Researcher: The site on the bacterial enamine deaminase RidA sets exposed nonpolar side chains among charged and polar ones, so a binder has to cover a greasy surface without stranding groups that need water or hydrogen bonds. Our binder is a nanobody.

The target sequence is: MSNIIHKNPKTLFDPTPFAFAHATSTPDHGRYVFISGQSGGQDLKHSLSKDFRTQVQFALRNLETVLKEYDLKPDDVLKITVLIVDHNQEKLAIWTEEMHKTWKNNQFPASTLIPVPRLALNDMMVEVDAIAFMQE

The starting nanobody is: QVQLQESGGGSVQAGGSLRLSCVASGSISSIFSMDWYRQAPGKQRELVAGILVLGVTYYGDFVKGRFTISRDNAKNTVYLQMDSLKPEDTAVYYCAALTLSDDGRIYTYWGHGTQVTVSS

Predicted complex (target, then binder):
């Protein structure tokens, strides 16, 4: 169970269809976990699908893998930054749908999506980092 | 411009079922999501269910498992199947269409609402 507080002011558009919250905050005590950008790598050799949705699915799975090392779940994520190569509205729809599959309770992190021309390695299409919170 | 027409509201006994329909017309190609919201007297409007342009669905915490959203693209119609209804489900139910234009502007279009009343 997450102790993160989500705020979506009623004077702003409802971000739920786009799979983010306008703001998140924490209770007074806990530890922050800063998670490096996760790619769509499928295995220890960093194999990459040529399919965007598949890379998104693995990027989110890889994020969940890091969270699990701290006994955390997606609901414990405060903020993400999403980097998408050659972003467009079709990729936005795909990203948004996969976010809804991963955050099933509609309690989404705060988010910034940044279109980029290229990521660190050839054929990377998406990268997502996160700041998570572990209440003590 | 998107126009939305809800239907299917009414009165039922607790434990009963209703199916709401929302027909979208006008400039529907820019729709990013179709959603159902509800508002009971004295409460804020709250999300019931939504369906994204590529078909993924999501639900408010209070209705998960009892309600099902679906879509018929040929008819530009979204349905809300409401089962195991409770008196606290009594509210006006609104269809909403969230559109995303090519210039990135977000517009939300609302239906007029349909009353659902669940008796004890």
């Amino acid at each position: 169970m997450s102790n993160i507080i989500h705020k979506n002011p009623k004077t702003l558009f409802d971000p739920t269809p786009f799979a983010f919250a306008h703001a998140t905050s924490t209770p007074d005590h806990g530890r922050y976990v800063f998670i490096s950008g996760q790619s769509g790598g499928q295995d220890l050799k960093h194999s990459l699908s040529k399919d965007f949705r598949t890379q998104v699915q693995f990027a989110l799975r890889n994020l969940e893998t890091v969270l699990k090392e701290y006994d955390l779940k997606p609901d414990d994520v405060l903020k993400i930054t999403v980097l998408i190569v050659d972003h467009n509205q079709e990729k936005l729809a795909i990203w948004t749908e996969e976010m809804h599959k991963t955050w099933k309770n509609n309690q989404f992190p705060a988010s910034t999506l940044i279109p980029v021309p290229r990521l660190a390695l050839n054929d990377m299409m998406v990268e997502v980092d996160a700041i998570a919170f572990m209440q003590e | 411009q998107v126009q939305l027409q809800e239907s299917g509201g009414g009165s039922v006994q607790a434990g009963g079922s209703l199916r709401l329909s929302c027909v979208a017309s006008g400039s529907i190609s820019s729709i990013f999501s179709m959603d159902w919201y509800r508002q009971a007297p004295g409460k804020q409007r709250e999300l019931v269910a939504g369906i994204l342009v590529l078909g993924v669905t999501y639900y408010g915490d209070f209705v998960k498992g009892r309600f099902t959203i679906s879509r018929d693209n040929a008819k530009n119609t979204v349905y809300l199947q409401m089962d195991s209804l409770k008196p606290e489900d009594t509210a006006v139910y609104y269809c909403a269409a969230l559109t995303l234009s090519d210039d990135g502007r977000i517009y939300t279009y609302w239906g007029h609402g349909t009353q659902v009343t669940v008796s004890s």

How do they meet?

Modeller: All the structures and binding effects here are computed, not measured. Numbering runs sequentially along each chain, without an antibody scheme. The binder's Phe32 in CDR1, Leu52 in CDR2 and Leu98 in CDR3 gather around target Pro17. CDR2 also lies along the target helix bearing Glu97 and His100, while framework Tyr37 hydrogen-bonds to target Asp14. Each mutant is compared with the parent sequence, meaning the best design so far.

Researcher: How would binding shift if the binder took on p.Ser33Gly, p.Leu98Gly and p.Leu100Asn?

Modeller: It would likely weaken sharply. In the parent sequence, Leu98 rests on target Pro17 and Phe18, Leu100 meets target Gln89, and Ser33 grazes Pro17. The mutant has no reliable placement. Lost nonpolar surface and the flexibility of two glycines may both contribute.

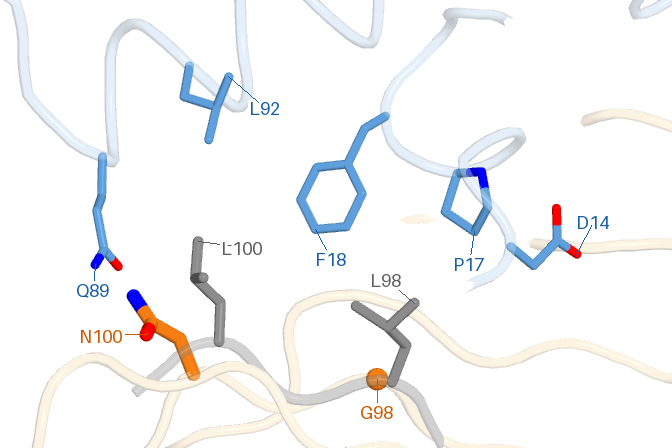
Binder edits p.Leu100Asn and p.Leu98Gly are overlaid on the parent's pose, with old side chains gray, new ones orange, and target Asp14, Pro17, Phe18, Gln89 and Leu92 blue. Dashes in these pictures mark polar contacts in a single prediction; the text follows the consensus of the predictions, so the two can differ.

Researcher: Do p.Leu52Arg and p.Tyr58Gln undermine what the parent sequence already does well?

Modeller: Yes, they severely undermine predicted binding. Leu52 sits among target Pro17, Thr96, Glu97 and His100, and its CDR2 neighbour Tyr58 leans on that histidine. Arginine could in principle pair with Glu97, but no dependable complex emerges. Polar replacements may suit this packing poorly, though their effects cannot be separated.

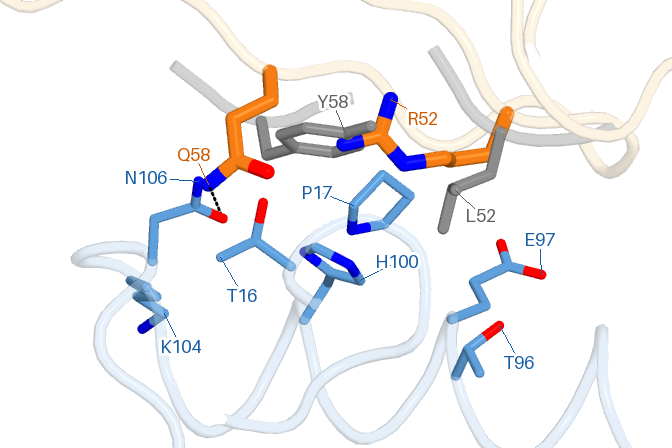
Binder edits p.Leu52Arg and p.Tyr58Gln appear with target residues including Pro17, Thr96, Glu97 and His100.

Researcher: Do p.Phe32His, p.Gly55Asp and p.Tyr59Ile make this a weaker binder?

Modeller: Yes, far weaker in the prediction, with its position uncertain. Phe32 normally spans target Pro17, Phe18, Leu92, Ala93 and Thr96. In CDR2, Gly55 and Tyr59 make backbone hydrogen bonds to target Glu97 and Asn106, respectively. Histidine may be too polar for that patch, and aspartate may repel Glu97.

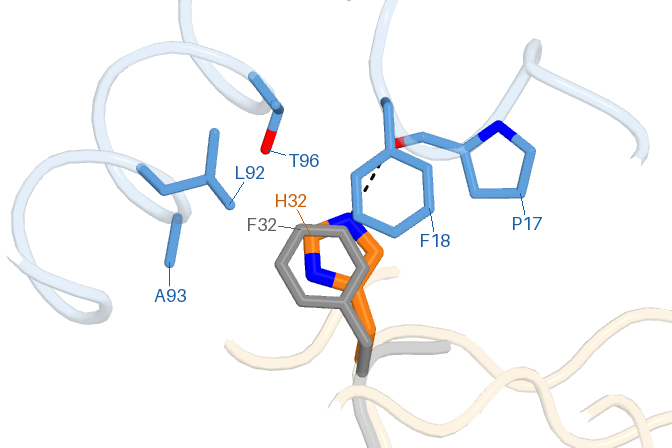
Binder edit p.Phe32His is shown with target Pro17, Phe18, Leu92, Ala93 and Thr96.

Researcher: Would you label p.Tyr59Val a gain, a loss or neutral for binding?

Modeller: Neutral, as modelled. Valine keeps the backbone hydrogen bond to target Asn106, which plausibly explains why the ring is dispensable. Framework Gln44 picks up contact with target Lys10, without a net benefit, so the parent sequence stays.

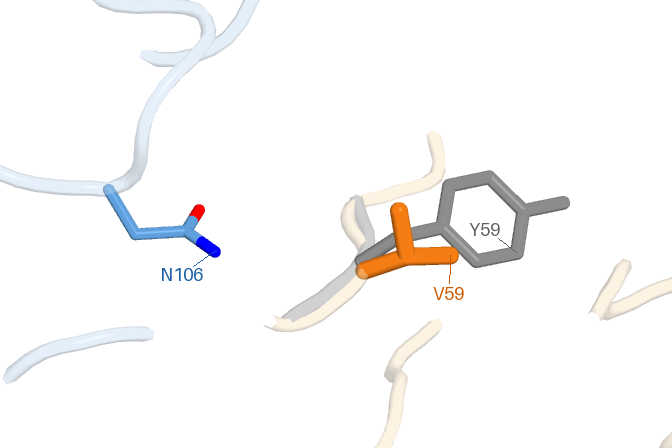
Binder edit p.Tyr59Val is shown beside target Asn106.

Researcher: Can p.Ser33Leu, p.Leu52Arg and p.Gly55Lys be regarded as beneficial for engaging the target?

Modeller: No, they are predicted to be highly detrimental. They add bulk where Ser33 skims target Pro17, and positive charge where Leu52 and Gly55 meet target Glu97. The new contacts are unresolved, but any attraction to that glutamate apparently fails to offset disturbed packing.

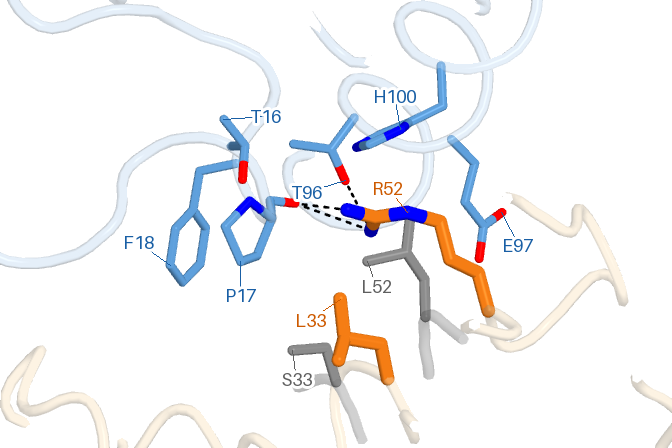
Binder edits p.Leu52Arg and p.Ser33Leu appear with target Thr16, Pro17, Phe18, Thr96, Glu97 and His100.

Researcher: Is combining p.Phe32Leu and p.Tyr58Phe harmful or helpful to the complex?

Modeller: Very harmful, by prediction, and no trustworthy arrangement remains. Position 32 loses the ring lying against target Pro17 and Phe18, while position 58, beside target His100, loses its hydroxyl. Either could matter, and keeping both positions hydrophobic does not seem sufficient.

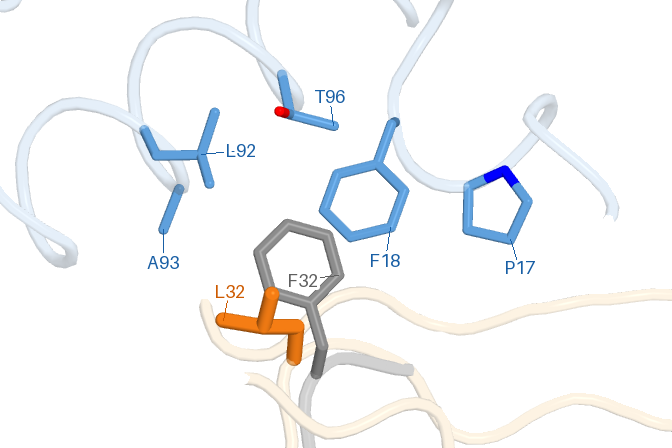
Binder edit p.Phe32Leu is shown among target Pro17, Phe18, Leu92, Ala93 and Thr96.

Researcher: How would binding shift with p.Asp35Glu?

Modeller: It would probably not shift. Asp35 in CDR1 only brushes target Pro17. The longer glutamate keeps the negative charge and places it near target Asp14, a potential repulsion that brings no evident penalty. The edit is not retained.

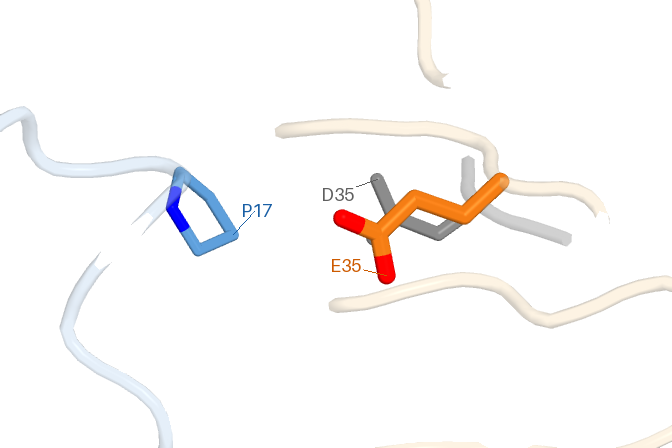
Binder edit p.Asp35Glu is shown beside target Pro17.

Researcher: Does p.Phe32Glu undermine the parent sequence's hold on the target?

Modeller: Yes, the expected loss is large. The ring bridging target Pro17 and Phe18 to Leu92, Ala93 and Thr96 gives way to a carboxylate, and the binder cannot be placed reliably. This single edit isolates position 32, where a charge would probably shed water without gaining a partner.

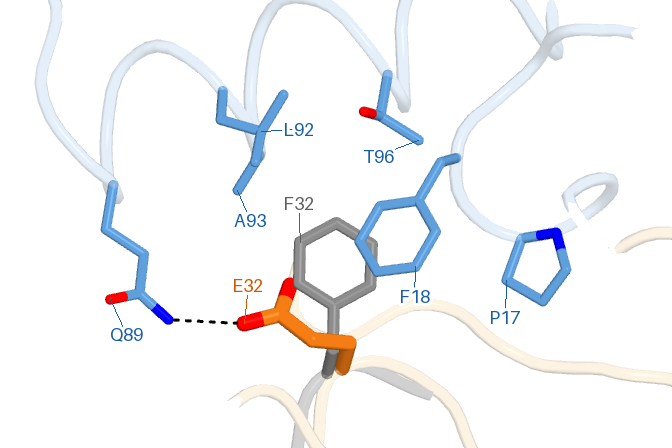
Binder edit p.Phe32Glu appears with target Pro17, Phe18, Gln89, Leu92, Ala93 and Thr96.

Researcher: Do p.Leu52Tyr and p.Val53Tyr make the nanobody a weaker binder?

Modeller: Yes, it is predicted to be much weaker. Leu52 fits between target Pro17 and the Glu97 helix, while Val53 only skirts target Ala93 and Glu97. Two large rings may crowd the interface or reshape CDR2, although the mutant's geometry is too uncertain to tell.

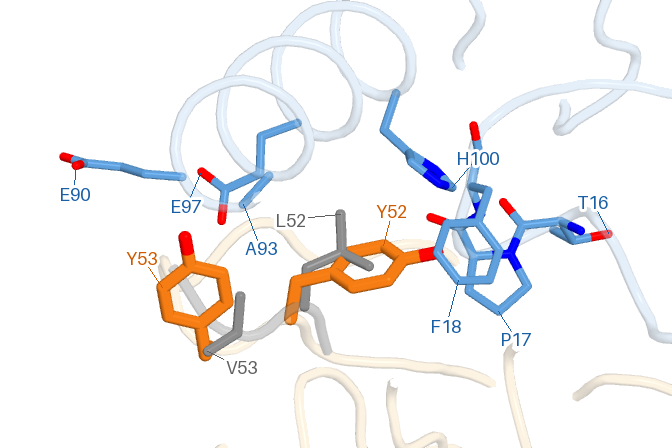
Binder edits p.Leu52Tyr and p.Val53Tyr are overlaid on the parent's pose near target residues including Pro17, Ala93, Glu97 and His100.

Researcher: Is p.Tyr58Leu a gain, a loss or neutral?

Modeller: A large predicted loss. Tyr58 lies against target His100, whereas the leucine mutant finds no convincing binding mode. I infer that a branched aliphatic group cannot replace the tyrosine's flat face, reach or hydroxyl.

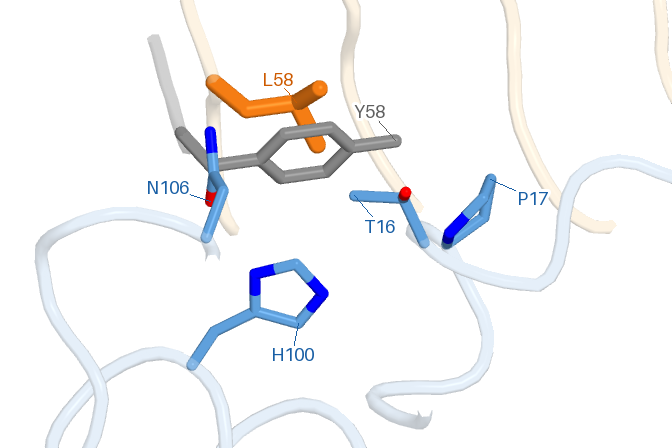
Binder edit p.Tyr58Leu is shown with target Thr16, Pro17, His100 and Asn106.

Researcher: Can p.Leu52Ile and p.Val53Ile be considered beneficial?

Modeller: No, they are computed to be detrimental, though less drastically than the tyrosine pair. Both stay nonpolar, but isoleucine moves the branch point at position 52, against target Pro17 and Thr96, and enlarges position 53 near target Ala93. Shape therefore seems to matter, although the new contacts remain undefined.

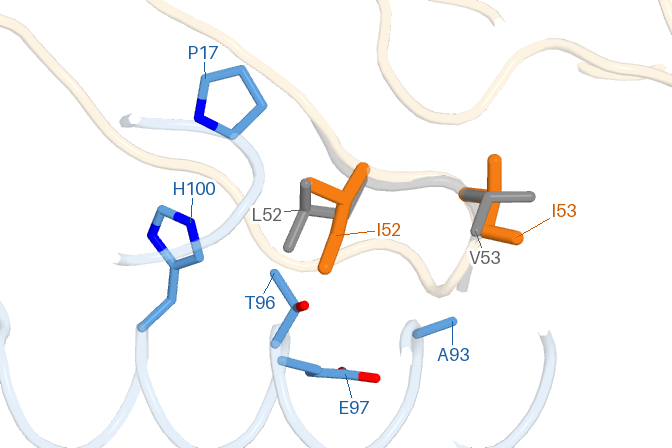
Binder edits p.Leu52Ile and p.Val53Ile appear with target Pro17, Ala93, Thr96, Glu97 and His100.

Researcher: Are p.Leu54Val and p.Tyr59Phe harmful or helpful?

Modeller: Strongly harmful in the model, leaving no credible complex. Leu54 covers target Ala93, Ile94 and Glu97 and makes a backbone hydrogen bond to Glu97. The shorter valine may not reach as well. Since position 59 tolerates valine while keeping its bond to target Asn106, I suspect position 54, but that edit is not isolated.

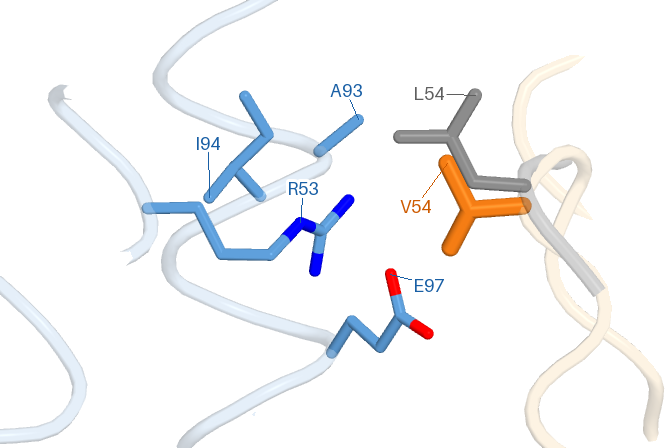
Binder edit p.Leu54Val is shown with target Arg53, Ala93, Ile94 and Glu97.

Researcher: How would binding respond to p.Ser33Asn with p.Tyr58Leu?

Modeller: It would likely weaken greatly. The tyrosine against target His100 is again missing, and the binder's placement is unclear. Because p.Tyr58Leu is so damaging alone, this says little about asparagine near target Pro17, except that it offers no rescue.

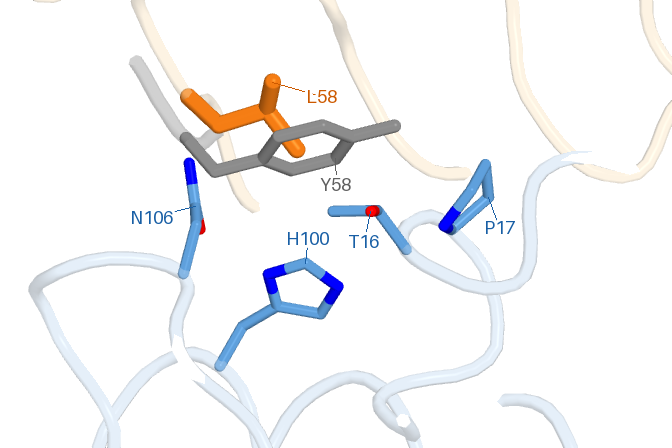
Binder edit p.Tyr58Leu appears in this mutant beside target Thr16, Pro17, His100 and Asn106.

Researcher: Do p.Tyr59Val, p.Ser101Asp and p.Gly104Leu undermine what the parent sequence does well?

Modeller: No, they are predicted to build on it, and all three are carried forward. In CDR3, Gly104 has no steady contact, but Leu104 reaches target His87 and Gln89. Asp101, like the serine, hardly meets Gln89, and Val59 keeps the backbone bond to target Asn106. Elsewhere, binder Leu100 gains a backbone hydrogen bond to Gln89, while framework Gln44 and Leu47 settle against target Lys10 and Thr16. The added leucine surface is a plausible cause, since p.Tyr59Val alone is neutral, but the credit belongs to the combination.

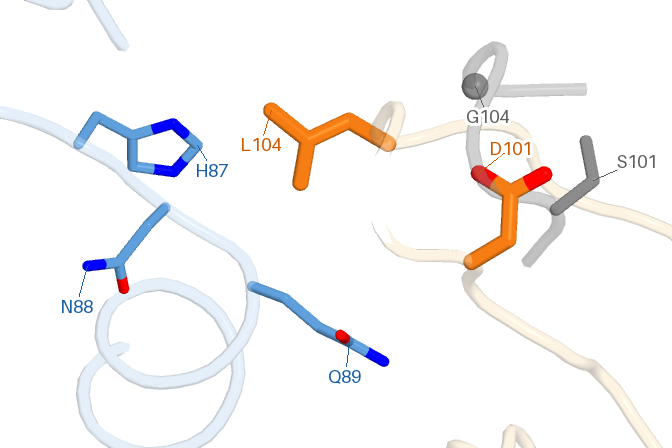
Binder edits p.Gly104Leu and p.Ser101Asp appear with target His87, Asn88 and Gln89.

Researcher: Do p.Val56Ala and p.Ile106Met make this new parent sequence a weaker binder?

Modeller: No, a stronger one by prediction, so both are kept. In CDR2, Val56 contacts target Glu97, His100 and Lys101, whereas Ala56 rests on Glu97 and adds a backbone hydrogen bond to it. In CDR3, Met106 retains isoleucine's contact with target Phe18. Alanine may let the backbone approach, or flexible methionine may fit the ring better; neither is tested alone.

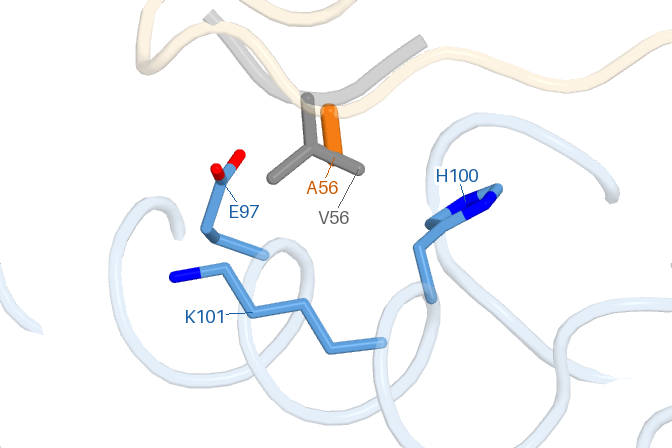
Binder edit p.Val56Ala is shown with target Glu97, His100 and Lys101.

Researcher: How would you label p.Asp35Thr: gain, loss or neutral?

Modeller: A predicted gain, and it joins the parent sequence. Threonine, like aspartate, makes only glancing contact with target Pro17, but binder Ser33 now sits against that proline. Position 35's own contacts do not explain the result. Removing negative charge near target Asp14, which the glutamate edit preserves, may help, as may a subtle adjustment of CDR1.

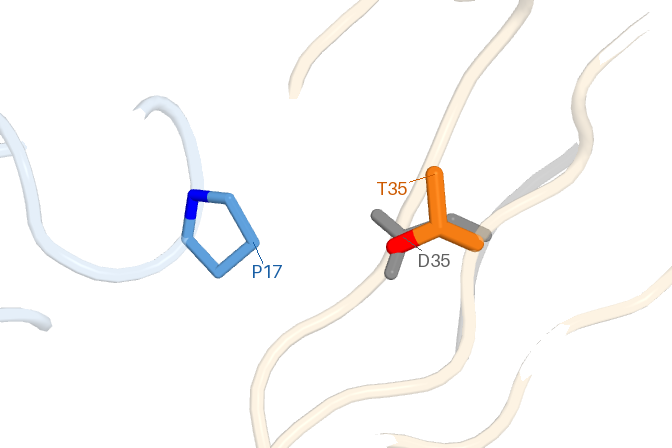
Binder edit p.Asp35Thr is shown beside target Pro17.

Researcher: Which design is best overall?

Modeller: The one carrying p.Asp35Thr, p.Val56Ala, p.Tyr59Val, p.Ser101Asp, p.Gly104Leu and p.Ile106Met. It is predicted to bind far better than the start, with a confidently modelled interface.

Its sequence is: QVQLQESGGGSVQAGGSLRLSCVASGSISSIFSMTWYRQAPGKQRELVAGILVLGATYVGDFVKGRFTISRDNAKNTVYLQMDSLKPEDTAVYYCAALTLDDDLRMYTYWGHGTQVTVSS

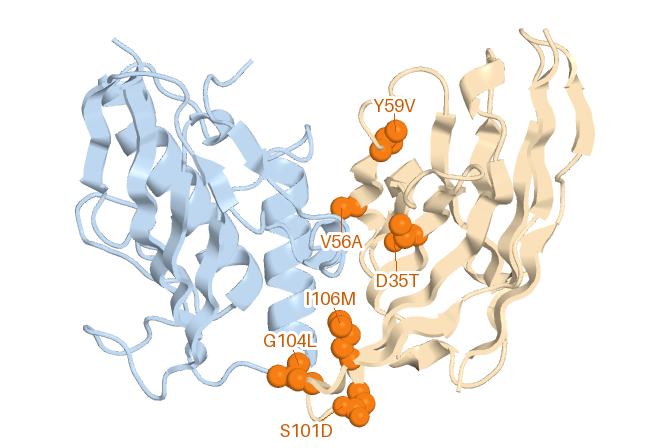
The whole final complex shows the target in pale blue and the binder in pale orange, with side chains that differ from the start as orange spheres.

Researcher: What does this target want from a binder?

Modeller: The predictions favor a closely fitted nonpolar core over target Pro17, Phe18 and the adjacent helix, supplied by binder Phe32, Leu52, Leu54, Tyr58 and Leu98. Single edits support keeping the aromatics at 32 and 58, while the case for the leucines rests on combined edits. Hydrogen bonds border that core, from binder Tyr37 to target Asp14, and through the backbone at binder positions 56, 59 and 100 to target Glu97, Asn106 and Gln89.

Around it, they favor uncharged threonine at 35 and, within their tested combinations, small alanine at 56, flexible methionine at 106 and a leucine at 104 that reaches target His87 and Gln89. They argue against an acidic residue at 32, leucine at 58, and combinations that shrink, enlarge, rebranch or charge the core leucines, even when target Glu97 seems to offer a salt bridge.